User: The target is lipoprotein LprI, from bacteria.

Target sequence: MQEAYQTRLVQLAIADPATATPPVLTYRCPTQDGPLTAQFYNQFDPKTAVLNWKGDQVIVFVELSGSGARYGRQGIEYWEHQGEVRLDFHGATFVCRTS

Starting minibinder sequence: SRRRRELEERARREAEELIEKLEKEVKELEKKGASEEEIEQAVLLFMFILSMILEKAGLIHLMEKYVEKAKKGLSKKAAEMLMEHLEKYKKSAQ

Structure prediction before any mutation:
């Protein structure tokens, strides 16, 4: 499945006023002004997480995981477990926490 | 087109602002005696957000340019961290 195509479908779906807006989850990252937020569109297939930072967004798609919620795309992995969020950006990981 | 040029100019301005925020944040962390890990987290988040800004505007090919620009305003140690992560990015992004 072409990742760019799936991303565009999500962008269009999110812009549709008929699409239910999931809750916004907020994470504190250790060195940031302002939060990282995530919204989980479980109604989409594949299930999709939309990450946002100051209005810029990243769209990542559900992946198989043995524990916790894992989402990804090329170069970016996101997983949350027990209030800790780990983001891998091209092989380097940083950690944010739920508040 | 005029619209595309406006999106690109906004992204370039946002990237420049992000660089200034990184410089300020790293200086504050170093002043407080923050750990090397805390400084590394700031650097990683900078690269993550920079990639989002540039990709949105179709300017991801400028990633290295802006990372190199940010390097110049950092301490030697923070700059080394930044450049190590740039190399990982370049290897992964092929």
């Amino acid at each position: 499945m072409q990742e760019a195509y799936q991303t565009r479908l999500v962008q269009l779906a999110i812009a549709d006023p008929a699409t239910a807006t999931p809750p916004v989850l907020t994470y504190r990252c250790p060195t940031q002004d302002g939060p990282l937020t995530a919204q989980f569109y479980n109604q989409f297939d594949p299930k999709t997480a939309v990450l946002n930072w100051k209005g810029d967004q990243v769209i990542v798609f559900v992946e198989l995981s043995g524990s916790g919620a894992r989402y990804g795309r090329q170069g970016i992995e996101y997983w949350e477990h027990q209030g800790e969020v780990r983001l891998d950006f091209h092989g380097a990981t940083f950690v944010c926490r739920t508040s | 087109s005029r619209r595309r040029r406006e999106l690109e100019e906004r992204a370039r301005r946002e990237a420049e602002e992000l660089i200034e925020k990184l410089e300020k944040e790293v200086k504050e962390l170093e002043k407080k005696g923050a750990s090397e890990e805390e400084i590394e987290q700031a650097v990683l988040l900078f690269m993550f957000i920079l990639s989002m800004i540039l990709e949105k505007a179709g300017l991801i090919h400028l990633m290295e340019k802006y990372v190199e620009k940010a390097k110049k305003g950092l301490s030697k140690k923070a700059a080394e961290m930044l450049m190590e992560h740039l190399e990982k990015y370049k290897k992964s992004a092929q």

All structures and binding changes here are computed predictions, unconfirmed by measurement.

Is the first step, the binder mutation p.Ser92Arg, beneficial, detrimental or neutral?

Expert: It is predicted to be detrimental. Ser92, in binder helix 4, hydrogen-bonds to target His90 and makes a backbone hydrogen bond with target Gln74. The variant has no reliable pose, but arginine may be too long for this close approach. Serine stays.

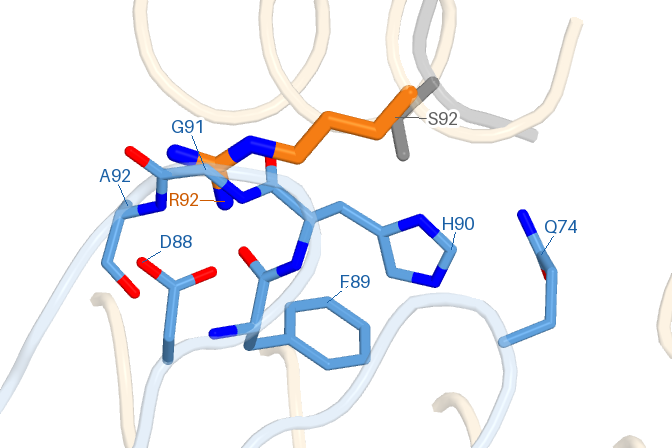
p.Ser92Arg laid onto the parent pose near target Gln74 and His90, with the old side chain gray, the new one orange and target residues blue. The close-ups each come from a single predicted structure, whose polar contacts are dashed; the text counts only contacts that most of the models share.

User: Does p.Ser51Glu build on the parent sequence or undermine it?

Expert: It undermines predicted binding. Ser51, in binder helix 2, rests against target Phe89. The variant cannot be placed with confidence, perhaps because a larger, charged side chain suits that nonpolar ring poorly.

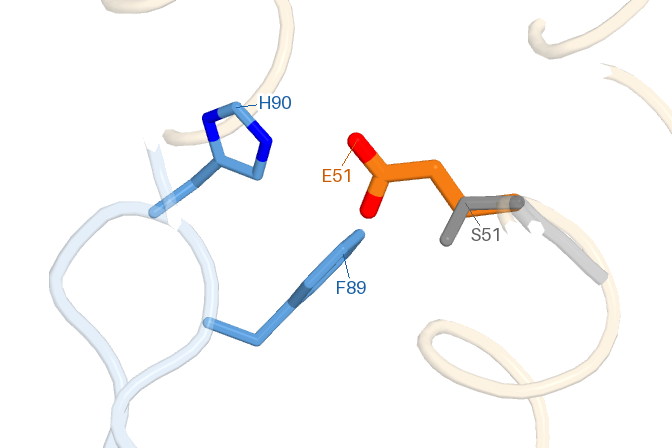
p.Ser51Glu overlaid on the parent pose beside target Phe89 and His90.

User: What does p.Leu45Arg do to the strength of the complex?

Expert: It weakens the modelled complex. The binder's Leu45, in helix 2, lies against target Cys29, Gln32 and Phe94. Arginine's placement is uncertain, but it would probably bury a charge in a largely hydrophobic patch.

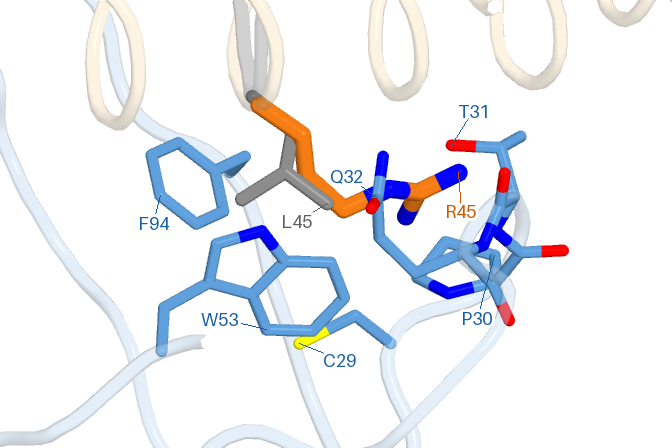
p.Leu45Arg on the parent pose, with target Cys29, Gln32 and Phe94.

User: How does the p.Tyr89His variant bind compared with the parent sequence?

Expert: It is expected to bind more weakly. Tyr89, in binder helix 4, contacts target Phe89 and His90. No dependable pose emerges with histidine, whose smaller ring may cover them less well.

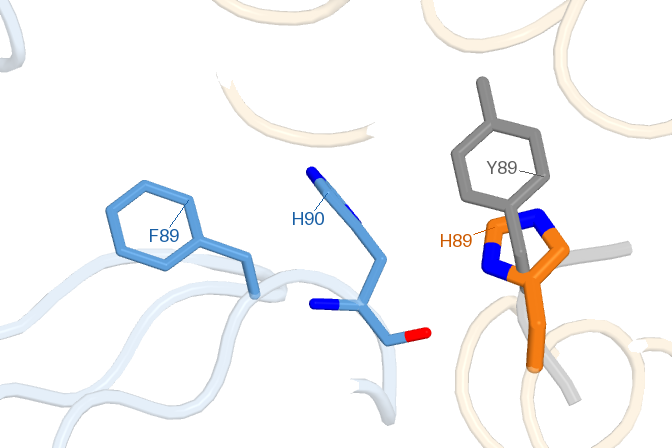
p.Tyr89His beside target Phe89 and His90.

User: Which label fits p.Ala42Val: beneficial, detrimental or neutral?

Expert: Beneficial, by a large predicted margin. In binder helix 2, Ala42 touches target Thr31, whereas valine meets target Pro30. Binder Leu44 also gains contact with target Thr93. Valine's extra methyl groups plausibly fit more snugly against the proline ring. This variant becomes the parent sequence.

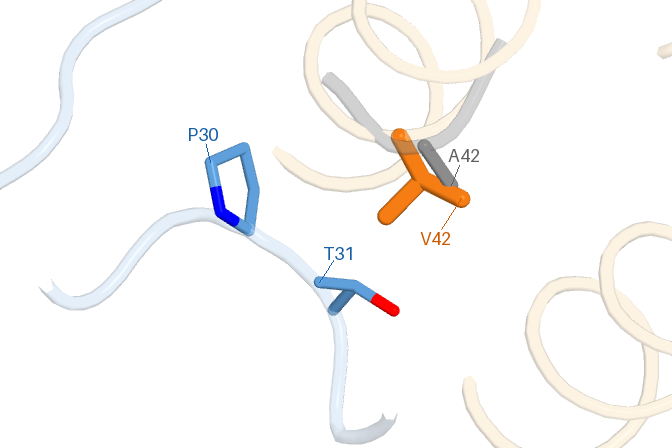
p.Ala42Val with target Pro30 and Thr31.

User: Does p.Leu44Val add to what the parent sequence does well, or detract from it?

Expert: It detracts from predicted binding. Leu44, in binder helix 2, sits against target Ala92, Thr93 and Phe94. With valine the pose shifts, and this position meets target Asp56 and Val58. Binder Gln41 loses its hydrogen bond to the target's Thr93 backbone, while binder Leu45 and Met52 leave target Cys29 and Trp53, respectively. Leucine's reach may keep the helix in register, and it stays.

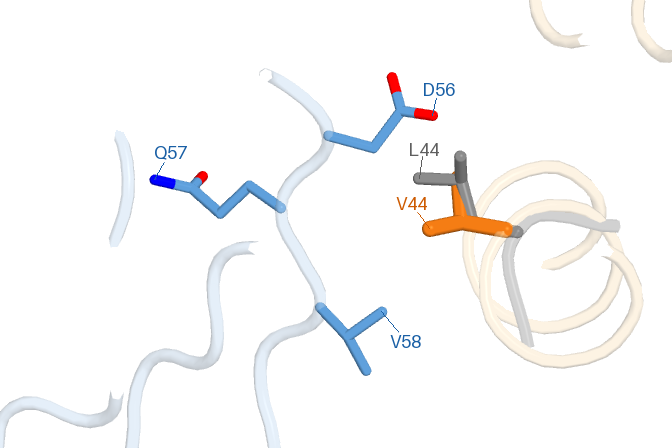
p.Leu44Val with the old binder laid onto the new pose, near target Asp56, Gln57 and Val58.

User: How does p.Met52Glu affect the strength of the complex?

Expert: It greatly weakens it in the prediction. Met52, in binder helix 2, lies across target Asn52, Trp53, Asp56, Gln57 and Val58. The variant finds no convincing pose. Glutamate probably sacrifices nonpolar packing while bringing a negative charge near target Asp56.

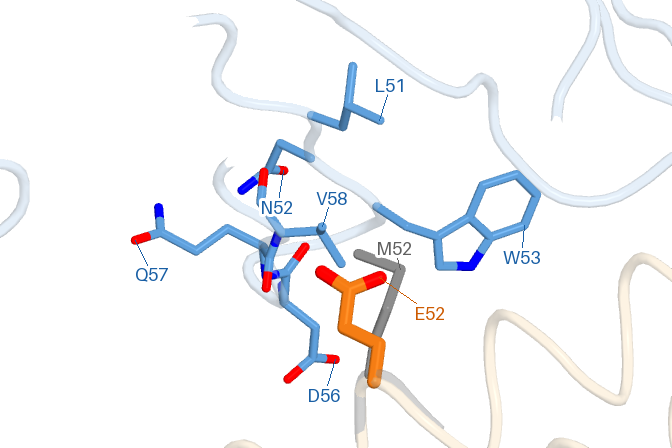
p.Met52Glu on the parent pose, with target Trp53, Asp56 and Val58.

User: How does binding with p.Glu25Arg compare with the parent sequence?

Expert: It is predicted to be far weaker. Glu25, in binder helix 1, rests on target Thr31 and hydrogen-bonds to it and to the backbone of target Gln32. The variant's arrangement is unresolved, but arginine, a hydrogen-bond donor, is unlikely to replace glutamate as an acceptor.

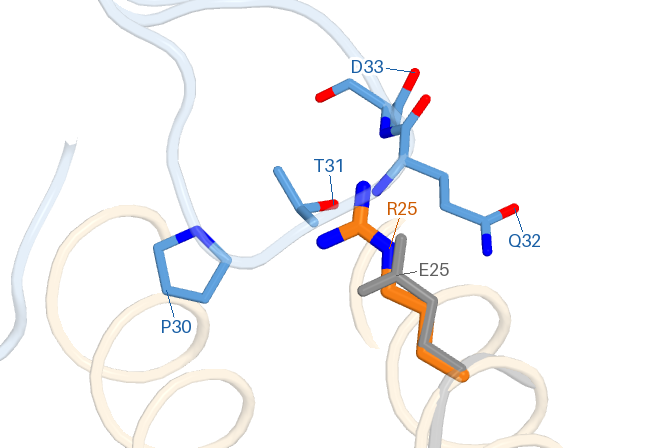
p.Glu25Arg overlaid on the parent pose near target Thr31 and Gln32.

User: How would you label p.Lys21Glu?

Expert: Strongly detrimental, as computed. In the parent sequence, Lys21 of binder helix 1 forms a salt bridge with target Asp33, although it also lies near target Lys54. Glutamate loses the bridge and puts a negative charge beside that aspartate. Trading attraction for repulsion likely explains the drop.

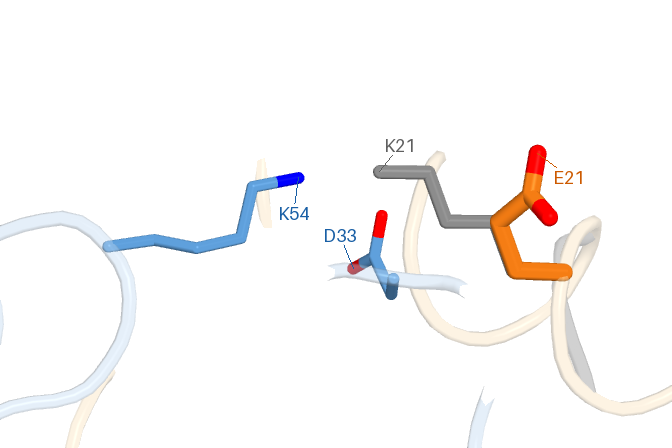
p.Lys21Glu with target Asp33 and Lys54.

User: Does the next step, p.Ala93Asn, undermine the parent sequence or build on it?

Expert: It severely undermines predicted binding. Ala93, in binder helix 4, only grazes target Gln74 and His90, and the variant has no trustworthy pose. Such light contacts do not explain so large a loss.

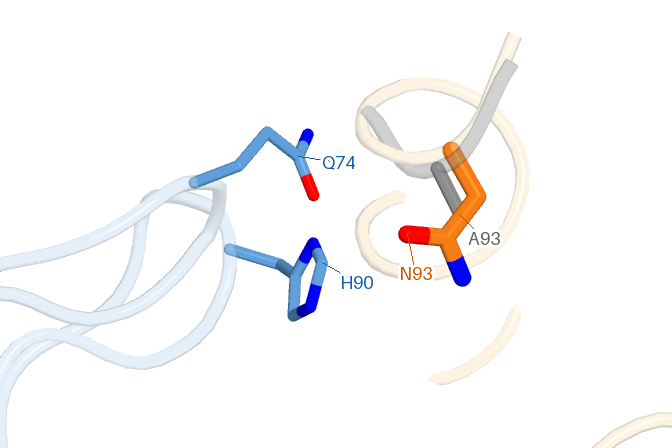
p.Ala93Asn on the parent pose beside target Gln74 and His90.

User: What happens to the strength of the complex with p.Glu55Asp?

Expert: Its computed strength falls sharply. Glu55, in binder helix 2, makes a salt bridge with target Arg73. The variant cannot be positioned reliably. Aspartate keeps the charge but is one carbon shorter, so reach appears to matter too.

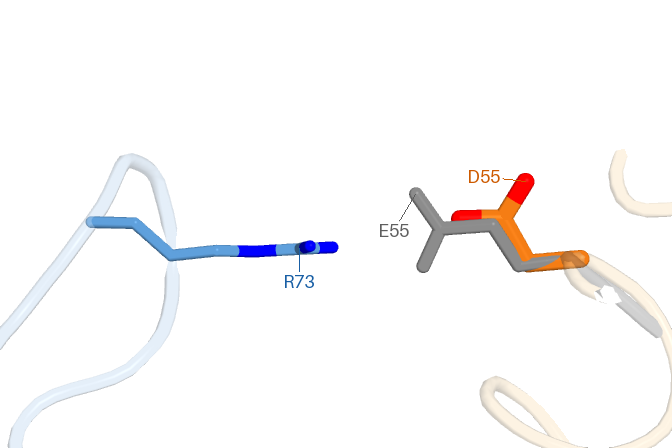
p.Glu55Asp laid onto the parent pose near target Arg73.

User: Describe how the p.Leu45Phe variant binds relative to the parent sequence.

Expert: It is predicted to bind far more tightly. Binder Leu45 now contacts target Cys29, Pro30, Thr31 and Phe94. Phenylalanine keeps them all and also reaches target Trp53. The larger ring seems to fill this hydrophobic patch better, without the charge arginine brings. The mutation joins Val42 in the parent sequence.

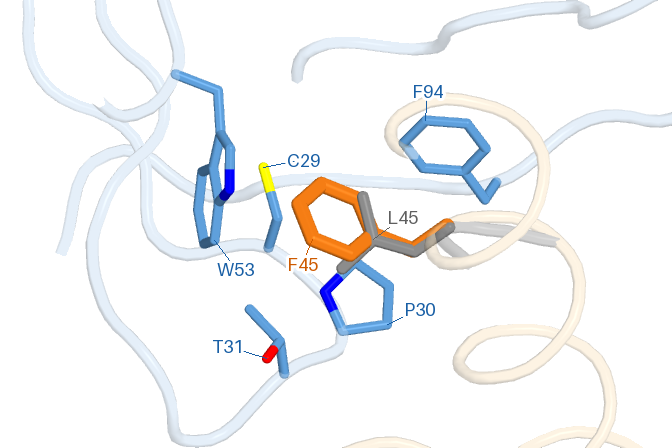
p.Leu45Phe among target Cys29, Pro30, Thr31, Trp53 and Phe94.

User: Is p.Phe45Ile beneficial, detrimental or neutral?

Expert: Highly detrimental, by prediction. The binder adopts a different pose, with Ile45 against target Val58, Ile76 and Phe89, away from the patch phenylalanine occupies. Hydrophobicity alone seems insufficient, as the smaller, beta-branched side chain may fail to span target Pro30, Trp53 and Phe94. Phenylalanine stays.

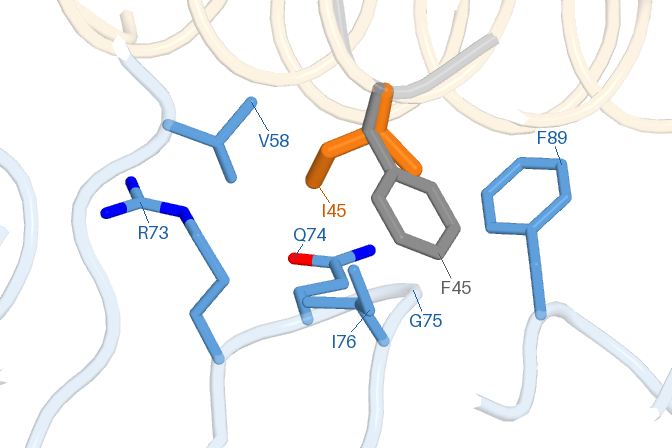
p.Phe45Ile with the old binder laid onto the new pose, near target Val58, Ile76 and Phe89.

User: Does p.Phe48Tyr reinforce or undercut what the parent sequence does well?

Expert: It is expected to undercut binding heavily. Phe48, in binder helix 2, nestles among target Val58, Ile76, Leu87, Phe89 and Phe94. No firm pose is found with tyrosine, whose added hydroxyl is probably costly to fit and bury in this nonpolar pocket.

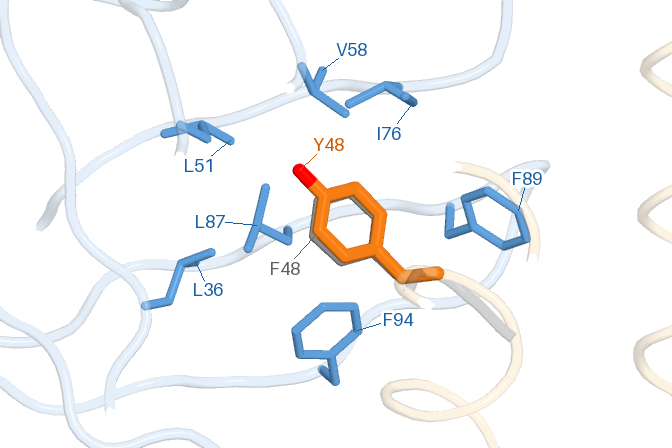
p.Phe48Tyr on the parent pose among target Val58, Ile76, Leu87, Phe89 and Phe94.

User: What does p.Gln41Arg do to the complex?

Expert: It makes the modelled complex much weaker. Gln41, in binder helix 2, touches target Pro30 and Phe94 and hydrogen-bonds to the backbone of target Thr93 and Val95. The variant's pose is uncertain. Glutamine's amide can both donate and accept hydrogen bonds along a strand, a pairing arginine probably cannot reproduce.

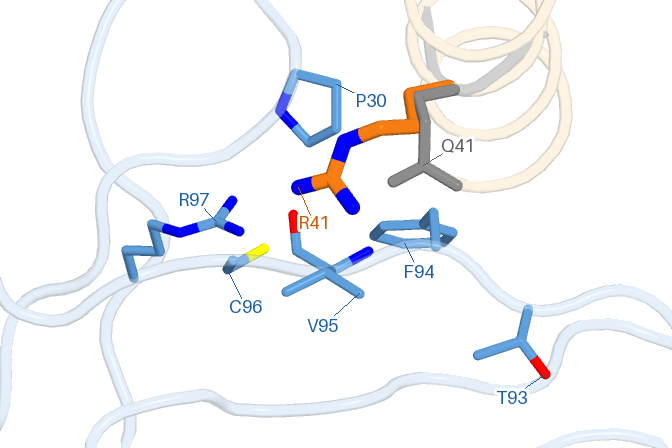
p.Gln41Arg overlaid on the parent pose near target Pro30, Thr93, Phe94 and Val95.

User: How does the p.Leu44Phe variant compare with the parent sequence?

Expert: Its predicted binding is far weaker. Binder Leu44 lies against target Ala92 and Phe94, and the variant yields no clear pose. The ring may be too bulky here. Since valine also fares worse, the site appears to prefer leucine's size and shape.

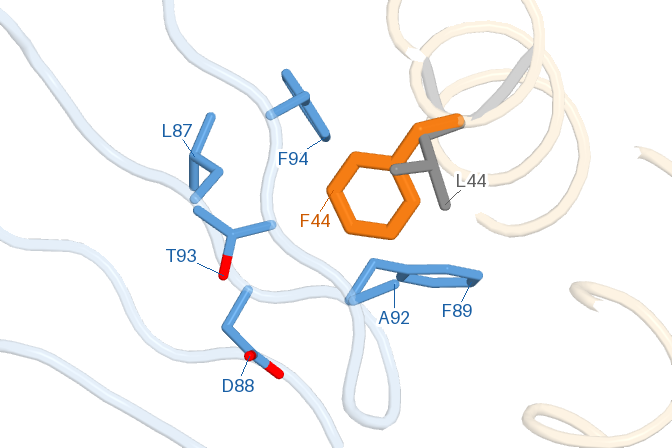
p.Leu44Phe on the parent pose beside target Ala92, Thr93 and Phe94.

User: Which design is best overall, and what does this target want from a binder?

Expert: The best carries p.Ala42Val and p.Leu45Phe. It is predicted to bind far better than the starting design, with a confidently modelled interface.

Final sequence: SRRRRELEERARREAEELIEKLEKEVKELEKKGASEEEIEQVVLFFMFILSMILEKAGLIHLMEKYVEKAKKGLSKKAAEMLMEHLEKYKKSAQ

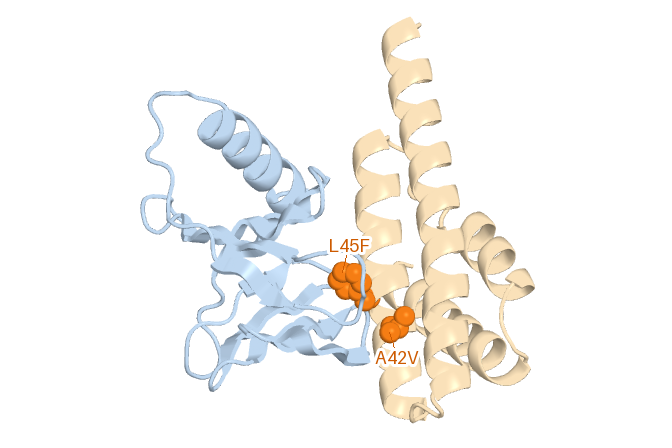
The whole final complex, with the target pale blue, the binder pale orange and the side chains from p.Ala42Val and p.Leu45Phe as orange spheres.

The predictions favor a closely fitted hydrophobic face on binder helix 2. It has Val42 against target Pro30, Leu44 against target Ala92 and Phe94, Phe45 reaching target Trp53, Phe48 in the nonpolar pocket, and Met52 across target Trp53 and Val58.

Around that face, they favor polar side chains of matching chemistry and length: binder Gln41 for the target's strand backbone, Glu25 for target Thr31 and Gln32, Lys21 for target Asp33, and Glu55 for target Arg73. Near target Phe89 and His90, they favor keeping the binder's aromatic Tyr89 and small Ser51, Ser92 and Ala93.

They argue against adding charge at binder positions 45, 51 or 52, a hydroxyl at 48, arginine at 41 or 92, reversed charges at 21 or 25, a shorter acid at 55, and beta-branching at 44 or 45. Extra nonpolar bulk is favored only where it appears to fit, as at 42 and 45 but not at 44.